The binder covers a surface of a Fringe-like glycosyltransferase domain-containing protein from Diptera that is built largely from loops, with a hydrophobic patch bordered by polar and charged side chains.

Target sequence: MVLPTVDWYLGKPSISSPLEIHLDSKNTTTNKKITFWFATGGAGFCLSRALTLKMLPIAGGGKFISIGDKIRFPDDVTMGFIIEHLLKVPLTVVDNFHSHLEPMELIRSDTFQDQVSFSYAHMKNQWNVIKVDGFDLKTDPKRFYSLHCQLFPYFSFCPPR

Starting minibinder, 85 residues: QDELENSLKSDAILDKDEEESRRVNIWVKNGILYVHILLFDKYGDFLGQLKSYRYKVSRKQIREAAELAKDGKFTLEEVKKIARQ

Folding the sequences together gives this model.
Amino acid sequence: MVLPTVDWYLGKPSISSPLEIHLDSKNTTTNKKITFWFATGGAGFCLSRALTLKMLPIAGGGKFISIGDKIRFPDDVTMGFIIEHLLKVPLTVVDNFHSHLEPMELIRSDTFQDQVSFSYAHMKNQWNVIKVDGFDLKTDPKRFYSLHCQLFPYFSFCPPR
Amino acid sequence: QDELENSLKSDAILDKDEEESRRVNIWVKNGILYVHILLFDKYGDFLGQLKSYRYKVSRKQIREAAELAKDGKFTLEEVKKIARQ
Repeated sequence: MVLPTVDWYLGKPSISSPLEIHLDSKNTTTNKKITFWFATGGAGFCLSRALTLKMLPIAGGGKFISIGDKIRFPDDVTMGFIIEHLLKVPLTVVDNFHSHLEPMELIRSDTFQDQVSFSYAHMKNQWNVIKVDGFDLKTDPKRFYSLHCQLFPYFSFCPPR
Repeated sequence: QDELENSLKSDAILDKDEEESRRVNIWVKNGILYVHILLFDKYGDFLGQLKSYRYKVSRKQIREAAELAKDGKFTLEEVKKIARQ
């Protein structure tokens, strides 16, 4: 017997507390207060098939755009609004997703094979990139090719080990 | 169906440096002008809502704000001036 597919919303937030938004009621003195988590698009996120099937009647056919236009927030926030608030499926935080909003140098190189995503940024005259040996920084400033060669070293473009 | 209110949905960049931009969203519903200030980094990631303002506005003020905002190039001070008439 195979267990039924469950609803999963996997990712990592970019903020330290749930987002609070206010939607207008017909009475201008009363606002509906809504709080929810959302997975930052910068780290990536995963949705189960079962969840996506539940999302179709709510977000399909242009409704995703309409919802985003109503709440006036970006697409990753709109996704969290639909999933957490409308469908009541919580964000499951997975530490192996990484946006550029966290220090990439703190990811230990012996755990790289366990990560789901990596990021890079150049902000405030500083690179935020993983710490990895490989190509020199001039040719691989984002460290993407060096990461690839650490995980899969036999490719012909990788430097000698 | 309030077509005038629906016509006023706009956003603009309030300020920007190499790391961050502050963007304002404005819209009107039921005679209330909403002004949200959102923070983004240079890669477009949403960092949070900084401030929100609400103003009760007349239909004349809505028309003025819509004209101000039609090309997406307005300042917070210009919106506030219209809202506080």

Binder Leu38, Phe40 and Phe46 cover the patch formed by target Phe38, Phe73, Pro74 and Val77, while binder Tyr43 lies against target His100 and Met123. All structures and binding effects here are computed predictions, not experimental measurements. Each trial modifies the template, meaning the best design so far, and is compared with it.

## Trial 1: K29M/F40Y/D41V

With K29M/F40Y/D41V, predicted affinity falls. In the template, Lys29 grazes target Asp24, Phe40 rests on target Pro74, and Asp41 hydrogen-bonds to target His100. A valine side chain cannot make that bond, but the variant has no reliable pose, and any of these strand substitutions could be responsible.

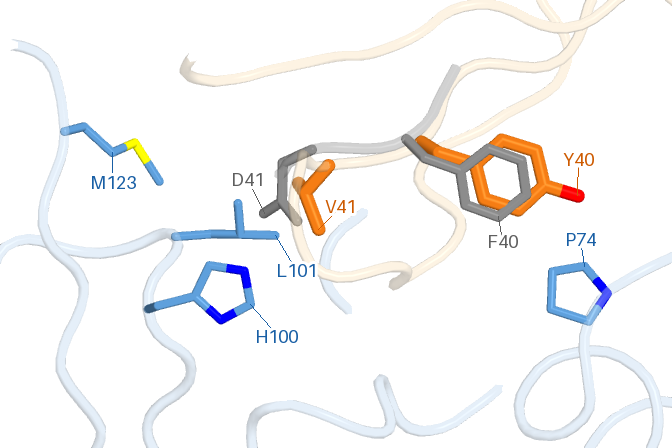
D41V and F40Y near target Pro74, His100, Leu101 and Met123, with old side chains gray, new ones orange and target residues blue. Throughout, dashed lines are the polar contacts of just the one model drawn; a bond that most other predictions lack is treated as absent in the text.

## Trial 2: K29L

K29L alone is predicted to destabilize the complex. It removes a positive charge from the binder's second strand, at the edge of target Asp24. A weak attraction may be lost, although the variant's placement is too uncertain to tell.

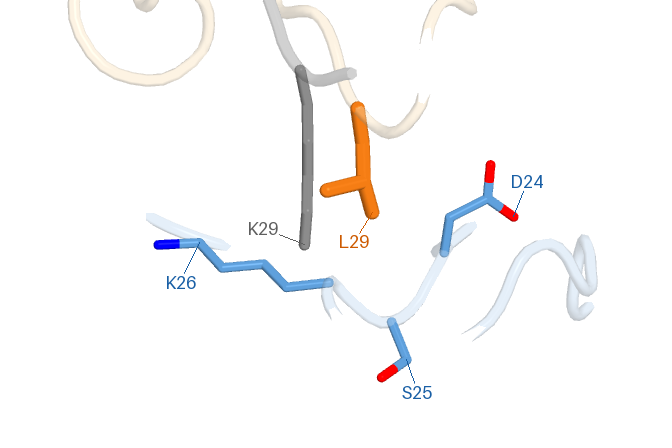
K29L beside target Asp24, Ser25 and Lys26.

## Trial 3: W27E/K29N/L47W

Computed binding goes down with W27E/K29N/L47W. Binder Trp27 normally lies against target Arg72, and binder Leu47 against target Leu101. Losing one broad ring and adding another elsewhere could disturb both contacts, but no dependable pose emerges.

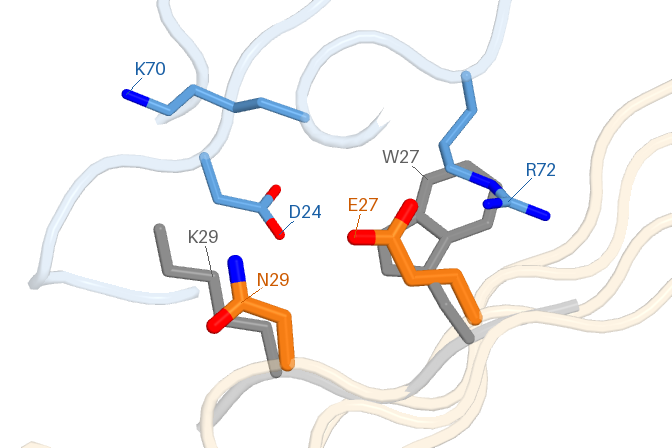
W27E and K29N, overlaid on the template's pose, near target Asp24, Lys70 and Arg72.

## Trial 4: E3D/R23W/D45E

Predicted affinity rises with E3D/R23W/D45E, which becomes the template. Binder positions 3 and 23 make no steady target contact before or after. In the binder's loop, Asp45 hydrogen-bonds to target His100, whereas Glu45 bonds to target Thr40 and touches both His100 and Leu101. Its extra reach plausibly helps, though the substitution is not tested alone. Elsewhere, binder Lys42 gains contact with target Met123, and binder Asn25 loses its bond to the target Arg72 backbone.

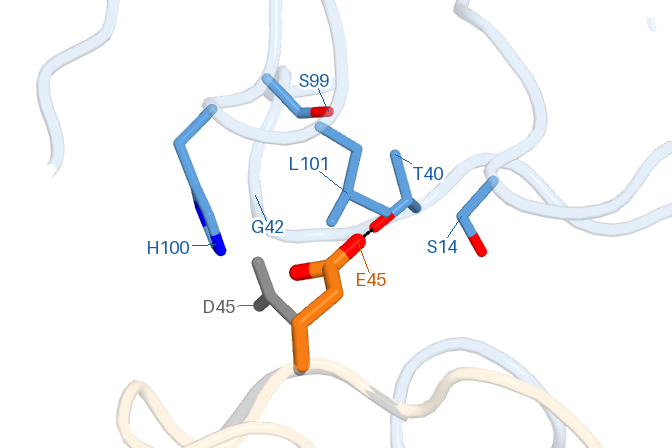
D45E among target Ser14, Thr40, His100 and Leu101.

## Trial 5: K29L

On this template, K29L makes the modelled interaction much weaker. Binder Lys29 has no persistent target partner here, and the variant cannot be placed reliably, so the contacts do not explain the loss.

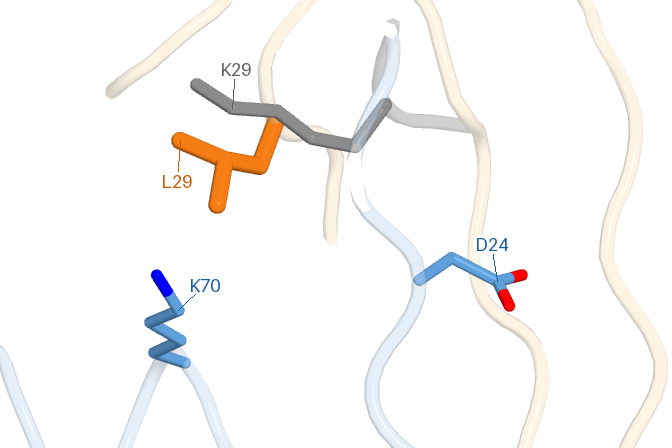
K29L with target Asp24 and Lys70.

## Trial 6: D41P/E45Q/R54L

D41P/E45Q/R54L sharply decreases predicted affinity. The template's Asp41 and Glu45 hydrogen-bond to target His100 and Thr40, respectively, and its Arg54 leans on target His22. Proline may distort the third strand, but with three charges also removed and the pose unresolved, the cause stays open.

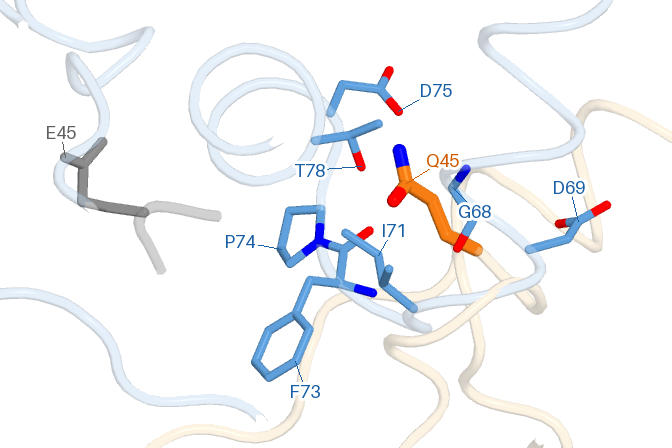
E45Q, overlaid on the template's pose, with target Asp69, Phe73, Pro74 and Asp75.

## Trial 7: Y43H

Y43H sends computed binding far down. Binder Tyr43 fits against target His100, Ala121 and Met123 and hydrogen-bonds to the backbone of target His122. The variant has no trustworthy pose; histidine is probably too short and polar to do both jobs.

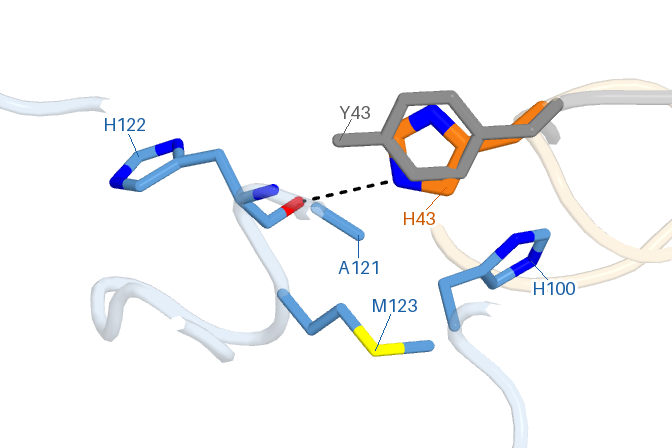
Y43H beside target His100, Ala121, His122 and Met123.

## Trial 8: W23R/Y34R

W23R/Y34R is predicted to stabilize the complex and is carried forward. Binder position 23 returns to arginine, still without a steady contact. On the third strand, Tyr34 touches and hydrogen-bonds to target Asp24; Arg34 keeps the packing, forms a salt bridge with it and bonds to target Asn31. Charge pairing is a likely contributor, although the two substitutions are not separated.

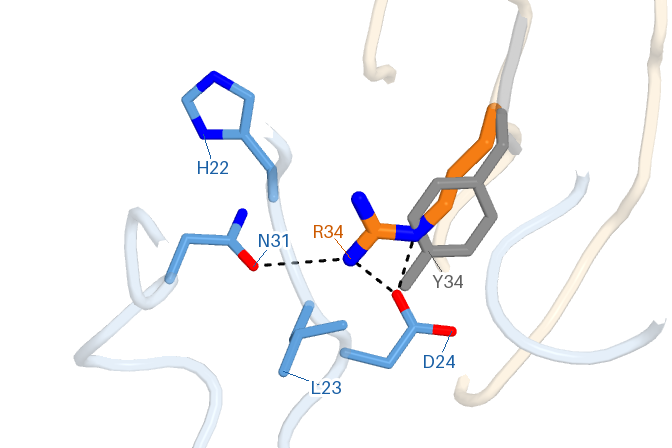
Y34R near target His22, Leu23, Asp24 and Asn31.

## Trial 9: R54I

Predicted affinity decreases with R54I. On the binder's fourth strand, Arg54 lies along target His22, while the shorter isoleucine only brushes target Asn31. Binder His36 also loses its bond to the target Arg72 backbone, and binder Glu45 approaches the like-charged target Asp76, suggesting that the cost spreads across the interface.

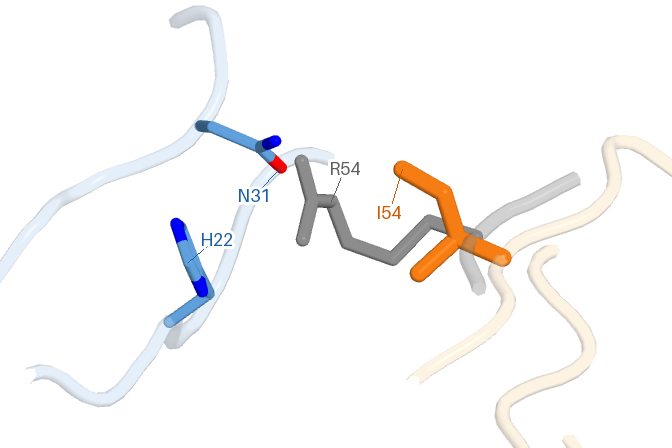
R54I with target His22 and Asn31.

## Trial 10: K29L

With K29L, the modelled interaction now gets stronger, and leucine joins the template. Binder Lys29 contacts target Asp24, whereas Leu29 settles against target Lys70, whose backbone gains a hydrogen bond from binder Trp27. Binder Arg34 loses its packing and salt bridge with target Asp24 but bonds to its backbone.

Both earlier K29L variants carry Tyr34. Perhaps Arg34 supplies enough positive charge in this region to free position 29 for nonpolar packing, though the lost salt bridge makes this tentative.

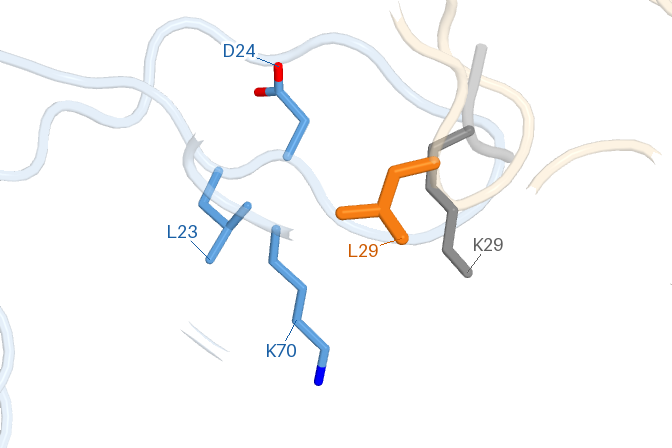
K29L near target Leu23, Asp24 and Lys70.

## Trial 11: K9M/E19V/L47F

Predicted affinity falls steeply with K9M/E19V/L47F. Binder Lys9 forms a salt bridge with target Asp69, and binder Glu19 contacts target Met123 and Lys124, bonding to the latter's backbone. Neither nonpolar replacement holds a contact. Binder Phe47 gives up leucine's packing on target Leu101 and just skims target Ile15. Among other rearrangements, binder Asp11 loses its salt bridge to target Arg72. These losses probably add up.

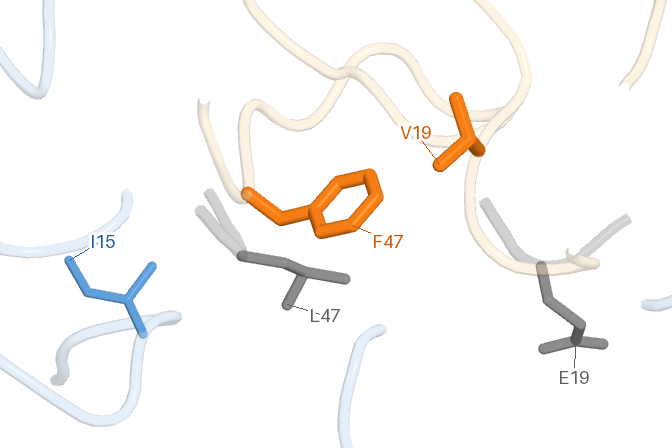
E19V and L47F with target Ile15, the old binder overlaid on the new pose.

## Trial 12: R34H/F46L/R54K

R34H/F46L/R54K is predicted to destabilize the complex severely. Binder Phe46 contacts target Leu19, Phe38, Phe73, Pro74 and Val77, a cluster that leucine may underfill. Binder Arg34 bonds to the target Asp24 backbone, while binder Arg54 engages target His22 and the Asp24 side chain. Shorter replacements might miss these partners, but no clear pose is available to apportion the loss.

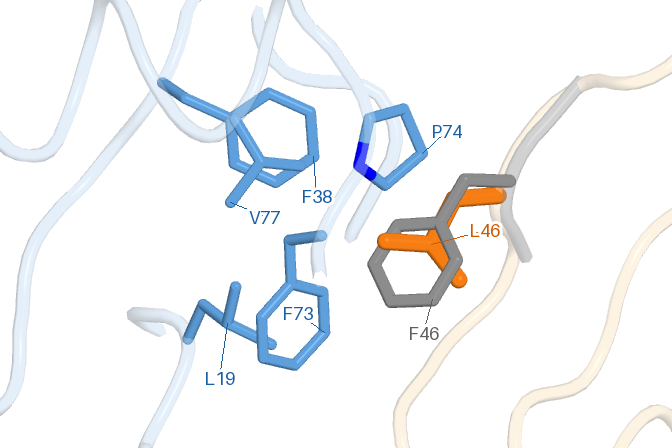
F46L among target Leu19, Phe38, Phe73, Pro74 and Val77.

## Trial 13: H36M

After H36M, computed binding goes down sharply. On the binder's third strand, His36 lies against target Arg72 and Phe73 and hydrogen-bonds to the Arg72 backbone. The variant's placement is uncertain, but methionine offers neither a flat ring nor a side-chain hydrogen-bond donor, which may explain the drop.

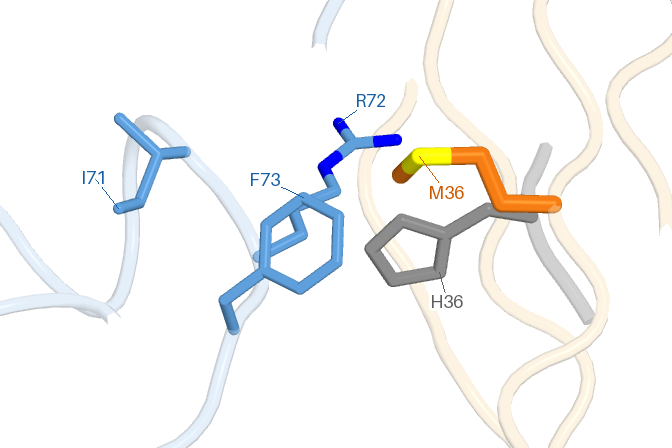
H36M beside target Ile71, Arg72 and Phe73.

## Trial 14: K56P

K56P increases predicted affinity and is kept. At the end of the binder's fourth strand, Lys56 contacts target Asn27 and Thr28, whereas Pro56 rests on target Lys26. Binder Asn30 gains a backbone-to-backbone hydrogen bond with that lysine, and binder Ile32 now meets target Asp24 and Lys26. The rigid ring may help this target loop settle against the binder.

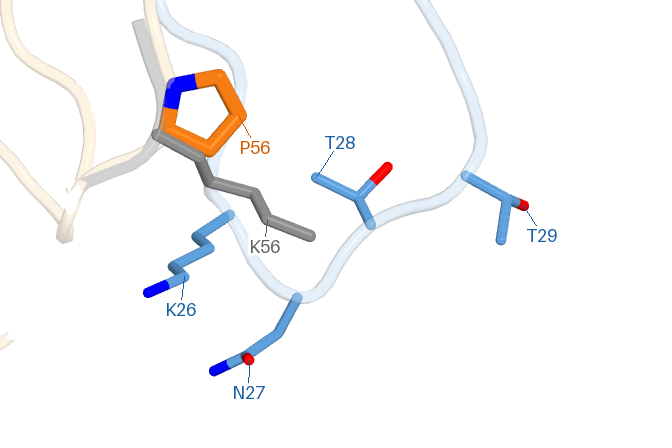
K56P near target Lys26, Asn27, Thr28 and Thr29.

## Trial 15: H36N/Q49E

The modelled interaction gets far weaker with H36N/Q49E. Asparagine can donate a hydrogen bond but lacks the ring that binder His36 sets against target Arg72 and Phe73. Binder Gln49 bonds to the backbone of target Glu20, where glutamate would remove a donor and bring like charges together. Either could matter, and the pose is unresolved.

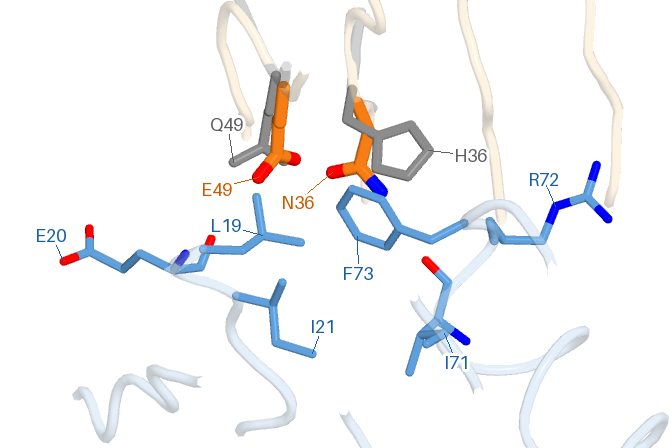
H36N and Q49E, overlaid on the template's pose, near target Glu20, Arg72 and Phe73.

## Trial 16: I32K/E45W

I32K/E45W brings a large fall in predicted affinity. Binder Ile32 sits against target Asp24, Ser25 and Lys26, where flexible lysine may fit poorly. Tryptophan could forfeit binder Glu45's bond to target Thr40 and crowd target His100 and Leu101. Without a reliable pose, both remain conjectures.

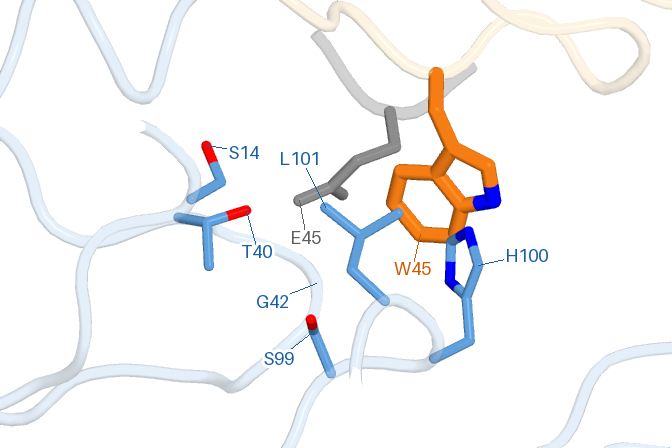
E45W, overlaid on the template's pose, among target Ser14, Thr40, His100 and Leu101.

## Trial 17: L38K

With L38K, predicted affinity decreases greatly. Leu38, on the binder's third strand, presses against target Phe73. The variant finds no convincing pose, plausibly because burying a charge against this hydrophobic patch is costly.

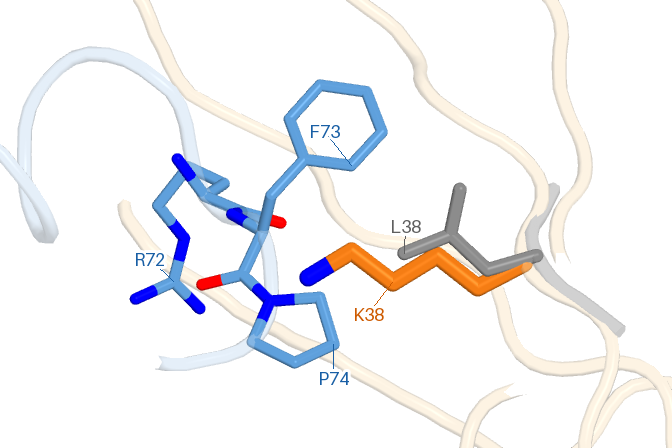
L38K beside target Arg72, Phe73 and Pro74.

## The best design and what the target favors

The design from trial 14 ranks highest. It differs from the start by E3D/K29L/Y34R/D45E/K56P, with far stronger predicted binding and a confidently modelled interface.

Final sequence: QDDLENSLKSDAILDKDEEESRRVNIWVLNGILRVHILLFDKYGEFLGQLKSYRYPVSRKQIREAAELAKDGKFTLEEVKKIARQ

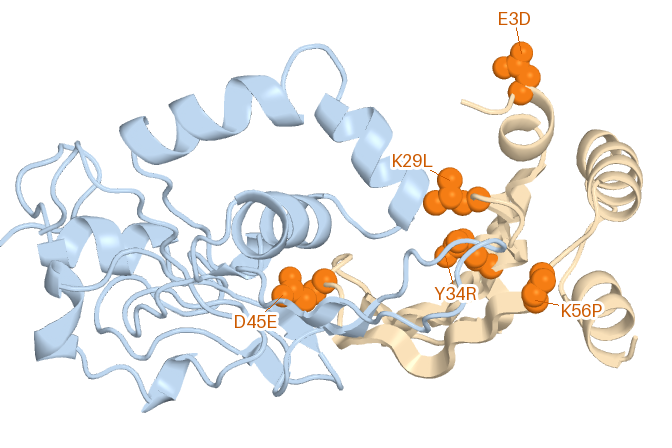
The whole final complex, with the target pale blue, the binder pale orange and side chains that differ from the start as orange spheres.

The predictions favor a nonpolar center, with binder Leu38, Phe40 and Phe46 covering the patch around target Phe73 and Pro74. Beside it, they favor rings that both pack and hydrogen-bond to the target backbone: binder His36 at target Arg72, and binder Tyr43 at target His122. Single substitutions support Leu38, His36 and Tyr43 most directly.

Around the rim, the preferred side chains are long and charged: binder Arg34 and Arg54 near target His22 and Asp24, binder Glu45 reaching target Thr40, and binder Lys9 and Glu19 at target Asp69 and Lys124. Of these, only Arg54 is tested alone. Binder Pro56 suits the loop around target Lys26, while binder Leu29 helps only in the template carrying Arg34. The predictions argue against putting charge on the hydrophobic patch, shrinking or removing interface rings, and replacing the rim's bonded polar side chains with nonpolar ones.